Designing a nanobody against a PaaI family thioesterase

The target, a PaaI family thioesterase from Bacteroidota: MQWLDPVLVKATEGQLTFAYTIRPEMTNPIGTLHGGVTAAIIDDAIGATMFSLGEPHFYTTLNNVIDYFAPAWPGQEVLAITSLIKRGRQIVHAQCEIRERNENKLLARGISNLMRTDRKKEINT

The starting nanobody: DVQLVESGGGLVQPGGSLRLSCAASGRTDSIFFIGWFRQAPGKEREFVVAISSLGGTYDAVSLEGRFTISRDNAKNTVYLQINSLRPEDTAVYYCASAGSFRASGRFYEDDFGYWGQGTLVTVSS

Folding the sequences together gives this model.
């Protein structure tokens, strides 16, 4: 999602790291990063990772289970670190950790299962 | 922060083949996608092919598989192999890199922040 404005900062085998800047409009009423925005970041990072595999079929998210550990504030950068835990024929099991960039503090962790669909990607048609 | 230099363009007969190269330097660890766009005379620049940081490859459906991208990570270089060249493939070919991507199945030139100067491919009898 373009509103989130992700930037790749590191790619290693099996793992991608995206940076996201926390903006004031991303906050809940108490002024910390809204849990719903954290969930969107996790889904966005996992989706970008899935797309980068070059698979011909689209995958759809079956679930996204998120544990929240600590708050983040506007002006901070967070890192979304994705991993593909299991890559089966029909189901991909993925993880994404959210960490504060400067201190590497774990802020949240998401676990998702994605299912291969019958819909094929048609690149730039 | 990323520099891209294309090479390999030239004049080719219809039915021939050509290999273009794109050497990347600078902050190459932040490249999420690198690929090729082309611009024919009087036309808008259009997507041709890309390769992701995880090695997934993507080619525009309209190109019918005639364009193959590959990468040599040791040299930070991507290659575009163009086969069965047609007069309509005549264009300036640009290497471009992106640090982020919209997971939409479409490669937008505005998502590519760094561009080479282009290399001309002319297909003519």
């Amino acid at each position: 999602m373009q509103w989130l404005d992700p930037v790749l900062v590191k790619a290693t085998e099996g793992q991608l790291t995206f940076a996201y800047t926390i903006r004031p409009e991303m906050t809940n009423p108490i002024g910390t990063l809204h849990g719903g925005v954290t969930a969107a970041i996790i889904d966005d990072a996992i989706g970008a990772t899935m797309f980068s595999l070059g698979e011909p079929h689209f995958y759809t998210t079956l679930n996204n289970v998120i544990d929240y550990f600590a708050p983040a504030w506007p002006g901070q950068e967070v890192l979304a670190i994705t991993s593909l835990i299991k890559r089966g024929r029909q189901i991909v099991h993925a993880q994404c950790e959210i960490r504060e960039r400067n201190e590497n503090k774990l802020l949240a962790r998401g676990i998702s299962n994605l299912m291969r669909t019958d819909r094929k990607k048609e690149i730039n048609t | 922060d990323v520099q891209l230099v294309e090479s390999g363009g030239g004049l080719v007969q219809p039915g021939g083949s050509l290999r273009l190269s794109c050497a990347a330097s600078g902050r190459t660890d932040s490249i999420f996608f690198i690929g090729w766009f082309r611009q024919a005379p009087g036309k808008e620049r259009e997507f041709v092919v890309a390769i992701s940081s995880l090695g997934g490859t993507y080619d525009a459906v309209s190109l019918e598989g005639r364009f193959t991208i590959s990468r040599d990570n040791a040299k930070n270089t991507v290659y575009l192999q163009i086969n069965s060249l047609r007069p309509e493939d005549t264009a300036v070919y640009y290497c471009a890199s992106a640090g982020s991507f919209r997971a939409s199945g479409r490669f937008y030139e505005d998502d590519f922040g760094y561009w080479g100067q282009g290399t001309l491919v002319t297909v003519s009898s």

The site pairs a target helix, carrying Ala48, Phe51 and Ser52, with strands that contribute the hydrophobic Leu8, Leu16 and Phe18. The target's tail adds Ile123. From the binder's CDR1 loop, Phe32 spans helix and strands while Phe33 meets target Phe51. In CDR2, binder Leu54 rests on target Leu16 and Ser52, and binder Tyr58 lies between the helix end and the tail. CDR3 reaches target Leu8, Phe51 and the tail.

Numbering is sequential along each chain, with no antibody scheme. Every structure and binding change here is computed by a model that rates predicted interfaces, and none is measured. Each design is made from the running best, initially the starting nanobody, and compared with it.

1. Q: What does Gly55→Ser do in the binder's CDR2?

A: The design ranks about the same. Gly55 only grazes target Ser52, and serine makes no lasting contact, so its hydroxyl seems to find no partner. Elsewhere, binder Val61 loses touch with target Thr125. The starting nanobody remains the running best.

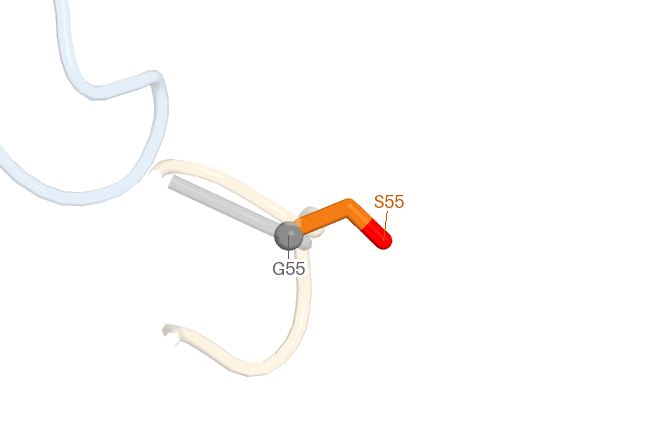
Gly55→Ser, with the old side chain gray and the new one orange; target residues, blue in the close-ups, are too distant to be drawn here. In every panel, a dashed line is a polar contact in that particular model; only those that persist from model to model count as bonds in the text.

2. Q: How does the binder fare with Ser53→Gly/Leu54→Asp/Arg106→Ser?

A: It ranks far lower, and no reliable pose emerges. Binder Ser53 and Arg106 only brush the target, whereas Leu54 sits against target Leu16 and Ser52. Putting a charge beside a leucine is a plausible cost, though the three swaps cannot be separated.

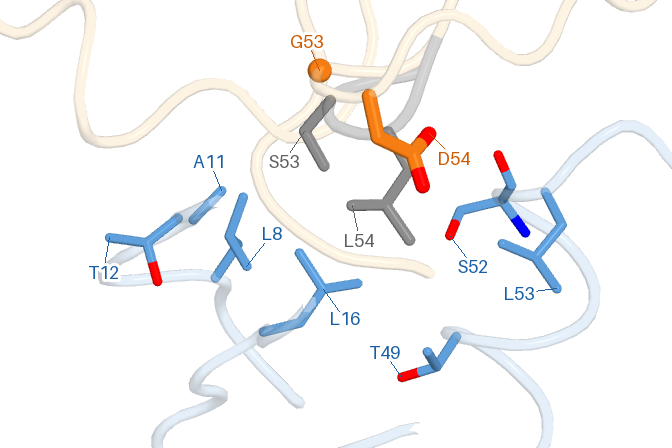
Leu54→Asp and Ser53→Gly laid onto the earlier pose, near target Leu8, Ala11, Leu16, Ser52 and Leu53.

3. Q: What follows from Tyr58→Arg in CDR2?

A: Predicted affinity is far lower. The tyrosine lies against target Phe51, Gly54 and Ile123 and hydrogen-bonds to the backbone of Phe51, Ser52 and Gly54. With arginine, the binder cannot be placed confidently. Arginine can donate hydrogen bonds too, but its flexible, charged chain probably cannot replace a rigid ring in this space.

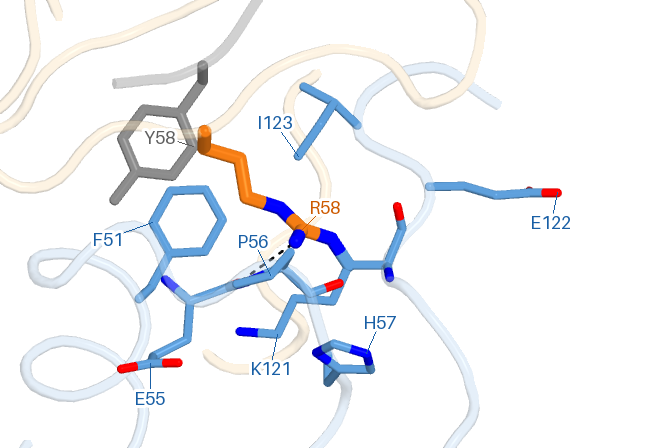
Tyr58→Arg among target residues including Phe51, Glu55, Lys121 and Ile123.

4. Q: What happens with Gly99→Ser/Ser104→Leu in CDR3?

A: The pair is predicted to boost binding, and this design becomes the running best. Binder position 99 keeps its backbone hydrogen bond with target Leu8. Where Ser104 has no stable contact, Leu104 reaches target Phe51, and binder Phe101 moves from that ring to target Ala48. Binder Asp29 also gains a backbone hydrogen bond with target Ala11, and binder Leu54 meets target Leu53. Fuller hydrophobic cover of the helix may explain the gain, but neither swap is tested alone.

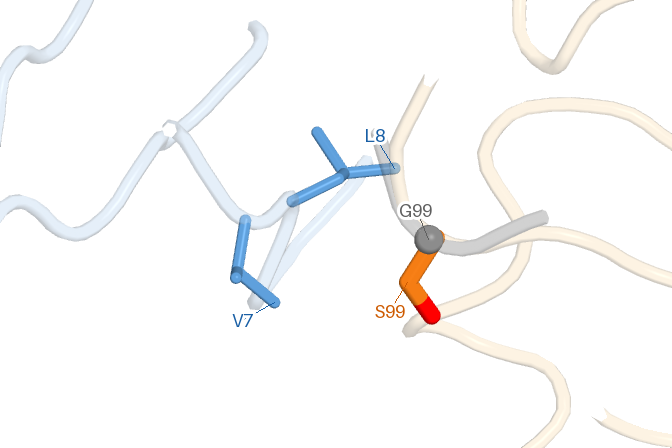
Gly99→Ser beside target Val7 and Leu8.

5. Q: Where does Ser53→Ala in CDR2 leave the design?

A: It scores above the running best and takes its place. Serine and alanine both just skim target Leu8, Ala11 and Leu16, so the contacts do not explain the gain. Those neighbours are all nonpolar, and shedding a hydroxyl may make it easier to exclude water there.

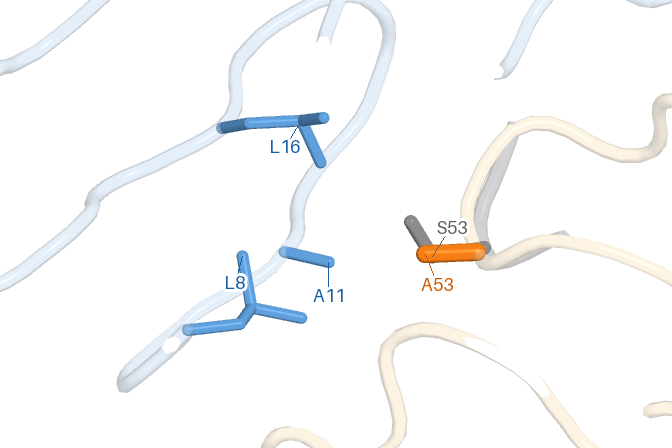
Ser53→Ala with target Leu8, Ala11 and Leu16.

6. Q: What comes of Ser30→Gly/Gly56→Arg/Arg106→Asn, one swap in each binding loop?

A: The design is predicted to bind far worse. Binder Gly56 pairs backbone to backbone with target Ser52. Arg56 still bonds to that backbone and adds a salt bridge to target Glu13, while Asn106 bonds to the backbone of target Glu122 and position 30 stays marginal. But the pose shifts, breaking the bonds from binder Asp29 to target Ala11 and from binder Ser52 to target Ser52. The new polar contacts apparently fail to repay that disturbance, for which no single swap can be blamed.

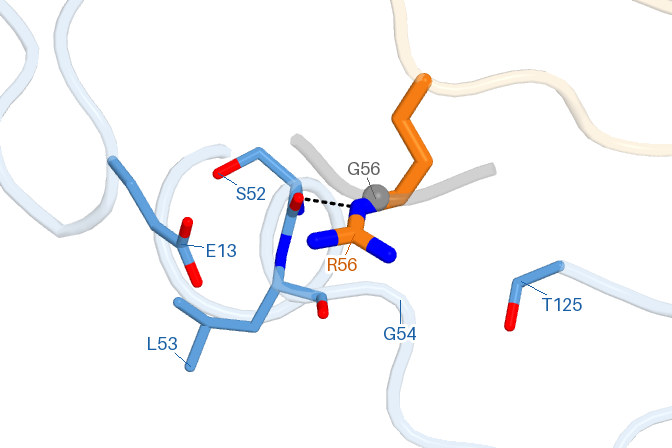
Gly56→Arg with target Glu13, Ser52, Leu53, Gly54 and Thr125.

7. Q: How does Phe33→Trp in CDR1 compare?

A: It ranks lower. Tryptophan keeps the contact with target Phe51 and extends to target Ser52. Next door, however, binder Phe32 trades target Phe18 and Ala48 for Ala11 and Leu16, and binder Asp29 loses its backbone bond. The larger ring seems to push the loop out of a more favorable seat.

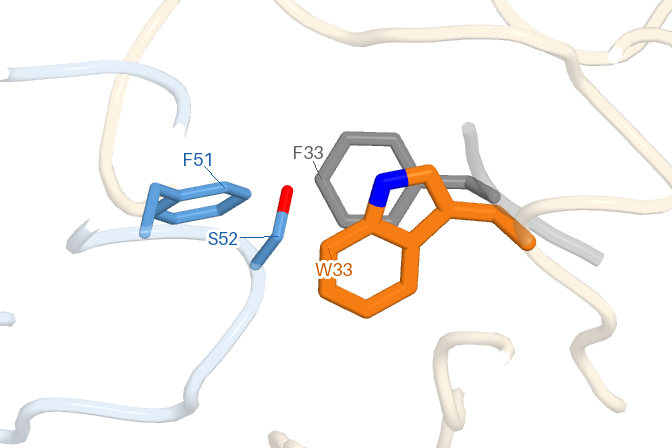
Phe33→Trp beside target Phe51 and Ser52.

8. Q: What is the effect of Phe33→Ala/Ser99→Ala/Arg106→Asn on the binder?

A: It scores far below the running best, with no trustworthy pose to inspect. Ser99 bonds to target Leu8 through its backbone, as alanine could, and Arg106 hardly reaches the target. Removing the ring that meets target Phe51 is therefore the likeliest cause, though this design does not isolate it.

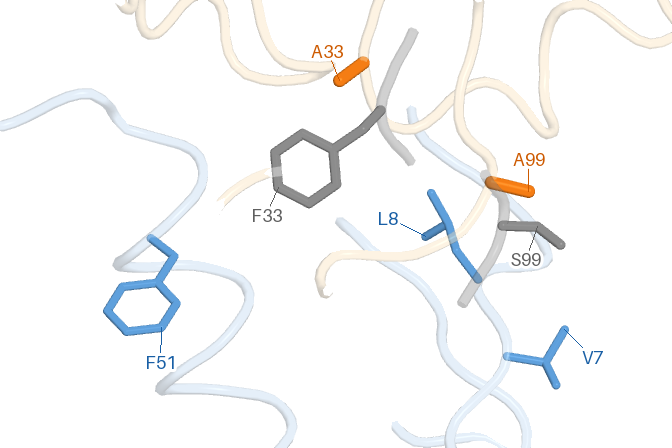
Ser99→Ala and Phe33→Ala with target Val7, Leu8 and Phe51.

9. Q: What does Ser30→Asp do in CDR1?

A: The swap is predicted to diminish binding. Serine lightly touches target Leu8 and Val9, while aspartate presses against Val9. Closer contact need not help: a carboxylate beside a nonpolar side chain may give up water without gaining a partner.

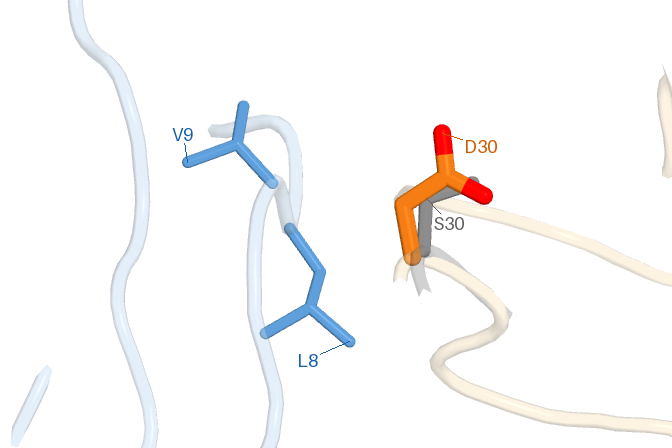
Ser30→Asp next to target Leu8 and Val9.

10. Q: How does the binder respond to Tyr58→Asp?

A: It ranks far lower, and its placement becomes uncertain. Aspartate is probably too short and too polar to reproduce the tyrosine's packing between target Phe51 and Ile123. In its charged form, its side chain also cannot donate a hydrogen bond to a backbone carbonyl.

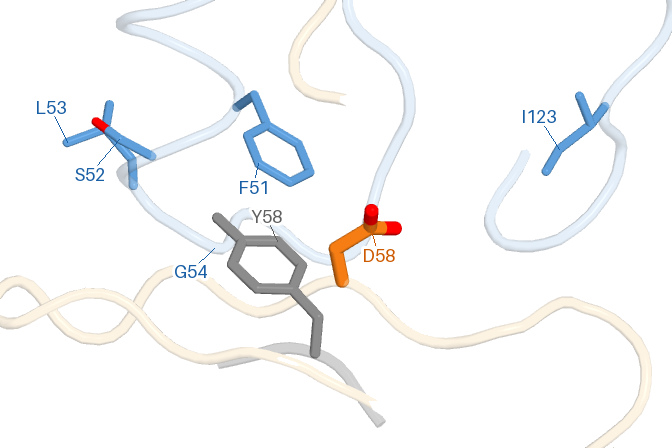
Tyr58→Asp with target Phe51, Ser52, Leu53, Gly54 and Ile123.

11. Q: What happens when the binder takes Ser52→Gly/Ala103→Gly/Asp111→Thr?

A: Predicted affinity is higher, and all three swaps join the running best. Gly52 gives up the serine's hydrogen bond to target Ser52, Gly103 comes just within reach of target Met1, and position 111 stays off the interface. Meanwhile, binder Phe32 gains target Phe51, and binder Phe33 gains target Ser52. Binder Tyr58 now bonds to the backbone of target Glu55 in place of Ser52 and Gly54. Smaller side chains may let the rings settle onto the helix, but the credit belongs to the set.

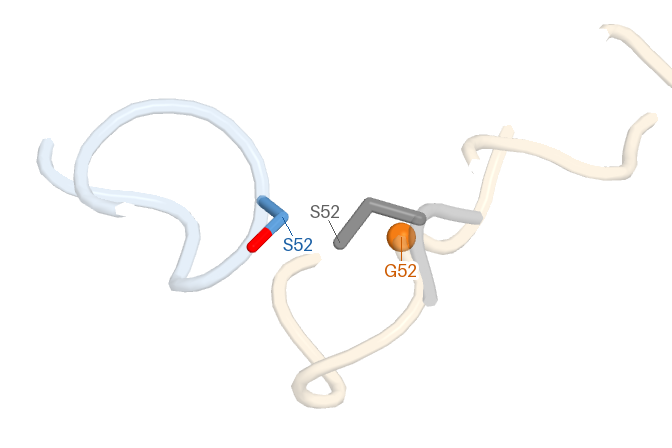
Binder Ser52→Gly opposite target Ser52.

12. Q: Where does Gly56→Asp in CDR2 rank?

A: It scores far below the running best and yields no dependable pose. Glycine lies close enough to the helix end to share a backbone hydrogen bond with target Ser52. Design 6, which includes the oppositely charged arginine here, also ranks far lower, so the issue may be room or backbone shape more than charge.

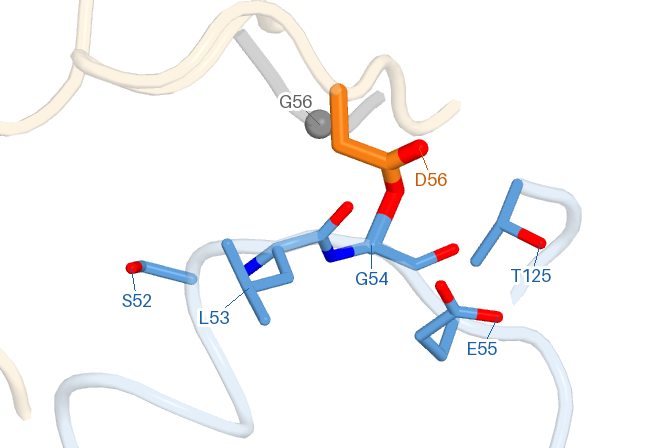
Gly56→Asp near target Ser52, Leu53, Gly54, Glu55 and Thr125.

13. Q: What does Tyr58→Phe/Ala98→Arg do to the binder?

A: It is predicted to bind far worse. Phe58 still meets target Phe51, Gly54 and Ile123, but loses Lys121 and the hydrogen bonds to the backbone of Phe51 and Glu55. Binder Phe32, Phe47 and Arg102 lose contacts too. Position 98 has no steady target contact as either residue. The missing hydroxyl probably matters, and a bulky arginine at the base of CDR3 could add an indirect cost.

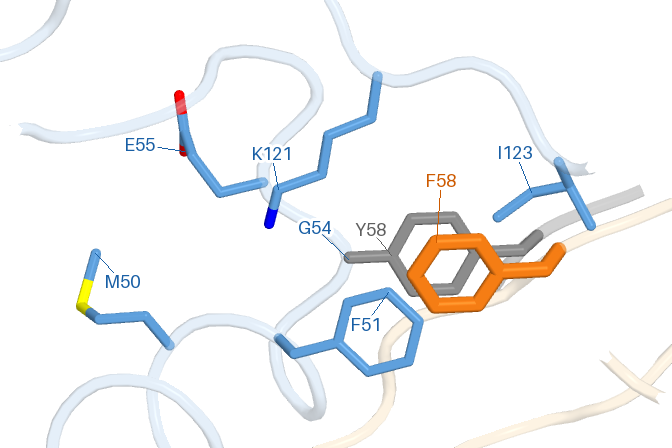
Tyr58→Phe among target Met50, Phe51, Gly54, Glu55, Lys121 and Ile123.

14. Q: And what of Tyr58→Phe/Phe101→Leu/Asp110→Ser?

A: This design ranks lower. Binder Phe58 again lacks the tyrosine's hydrogen bonds. Phe101 nestles among target Pro6, Phe18, Asp44 and Ala48, whereas Leu101 meets target Phe51 instead, and position 110 stays out of contact. Binder Arg102 trades target Gln2 for a salt bridge with Asp5. Both Phe58 designs point to a role for the hydroxyl, although neither tests it alone.

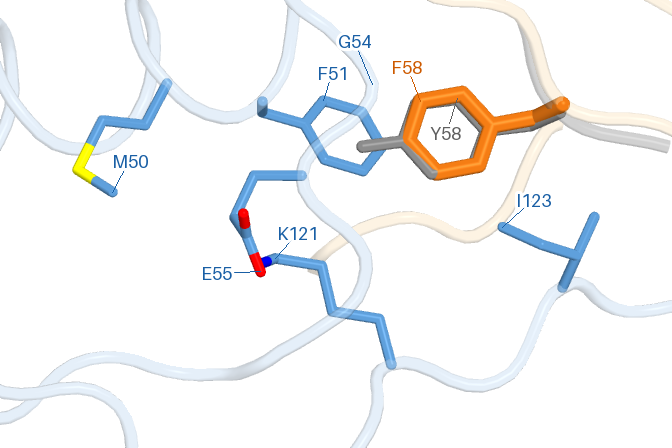
Tyr58→Phe with nearby target residues, including Phe51, Glu55 and Ile123.

15. Q: How does the binder fare with Phe33→His/Asp59→Pro?

A: Predicted affinity is far lower. Phe33 leans on target Phe51 and Ser52, but the more polar histidine holds no stable contact. Position 59 grazes target Ile123 either way. Binder Asp29 and Ser30 lose their hold on the target strand, and binder Tyr58 shifts a hydrogen bond from target Glu55 to Gly54. Lost ring packing, a backbone constrained by proline, or both could be responsible.

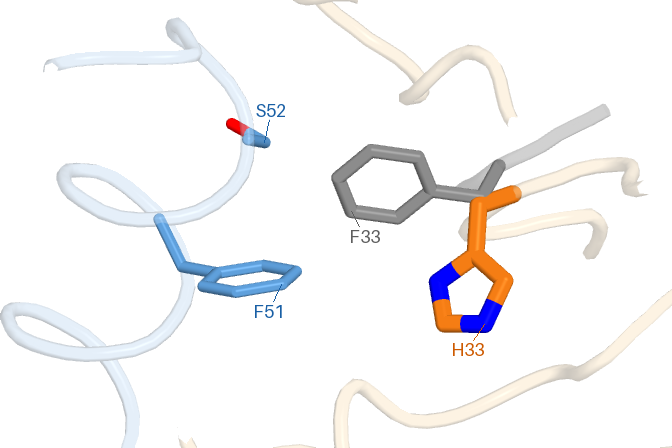
Phe33→His beside target Phe51 and Ser52.

The overall best is design 11, which carries Ser52→Gly/Ser53→Ala/Gly99→Ser/Ala103→Gly/Ser104→Leu/Asp111→Thr. It ranks far higher than the starting nanobody, and its interface is predicted with confidence.

Its sequence: DVQLVESGGGLVQPGGSLRLSCAASGRTDSIFFIGWFRQAPGKEREFVVAIGALGGTYDAVSLEGRFTISRDNAKNTVYLQINSLRPEDTAVYYCASASSFRGLGRFYEDTFGYWGQGTLVTVSS

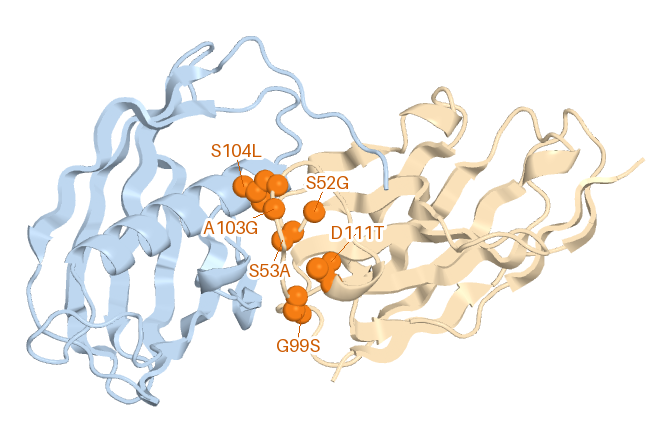
The whole final complex, with the target pale blue, the binder pale orange and the side chains that differ from the start as orange spheres.

The predictions favor a binder that surrounds target Phe51 and its neighbours with hydrophobic side chains. Binder Phe32, Phe33, Tyr58, Leu104 and Phe107 all meet that ring, while binder Phe101 covers target Phe18 and Ala48, and binder Leu54 covers target Leu16. Among the residues tried, position 58 does best with tyrosine, which supplies both a ring and hydrogen bonds, and position 33 with phenylalanine. The case for Phe32 and Phe107 rests on contacts alone.

Around this core, binder Asp29, Gly56, Val61 and Ser99 pair backbone to backbone with target Ala11, Ser52, Ile123 and Leu8, respectively. Small residues are favored in parts of CDR2: alanine at 53, glycine at 56 and, as one of a set of swaps, glycine at 52.

The predictions argue against charge at binder position 58, aspartate at 30 or 56 and possibly 54, and extra bulk at 33. New salt bridges appear only in designs that rank lower, so the favored approach is to preserve the close hydrophobic fit and the backbone hydrogen bonds around it.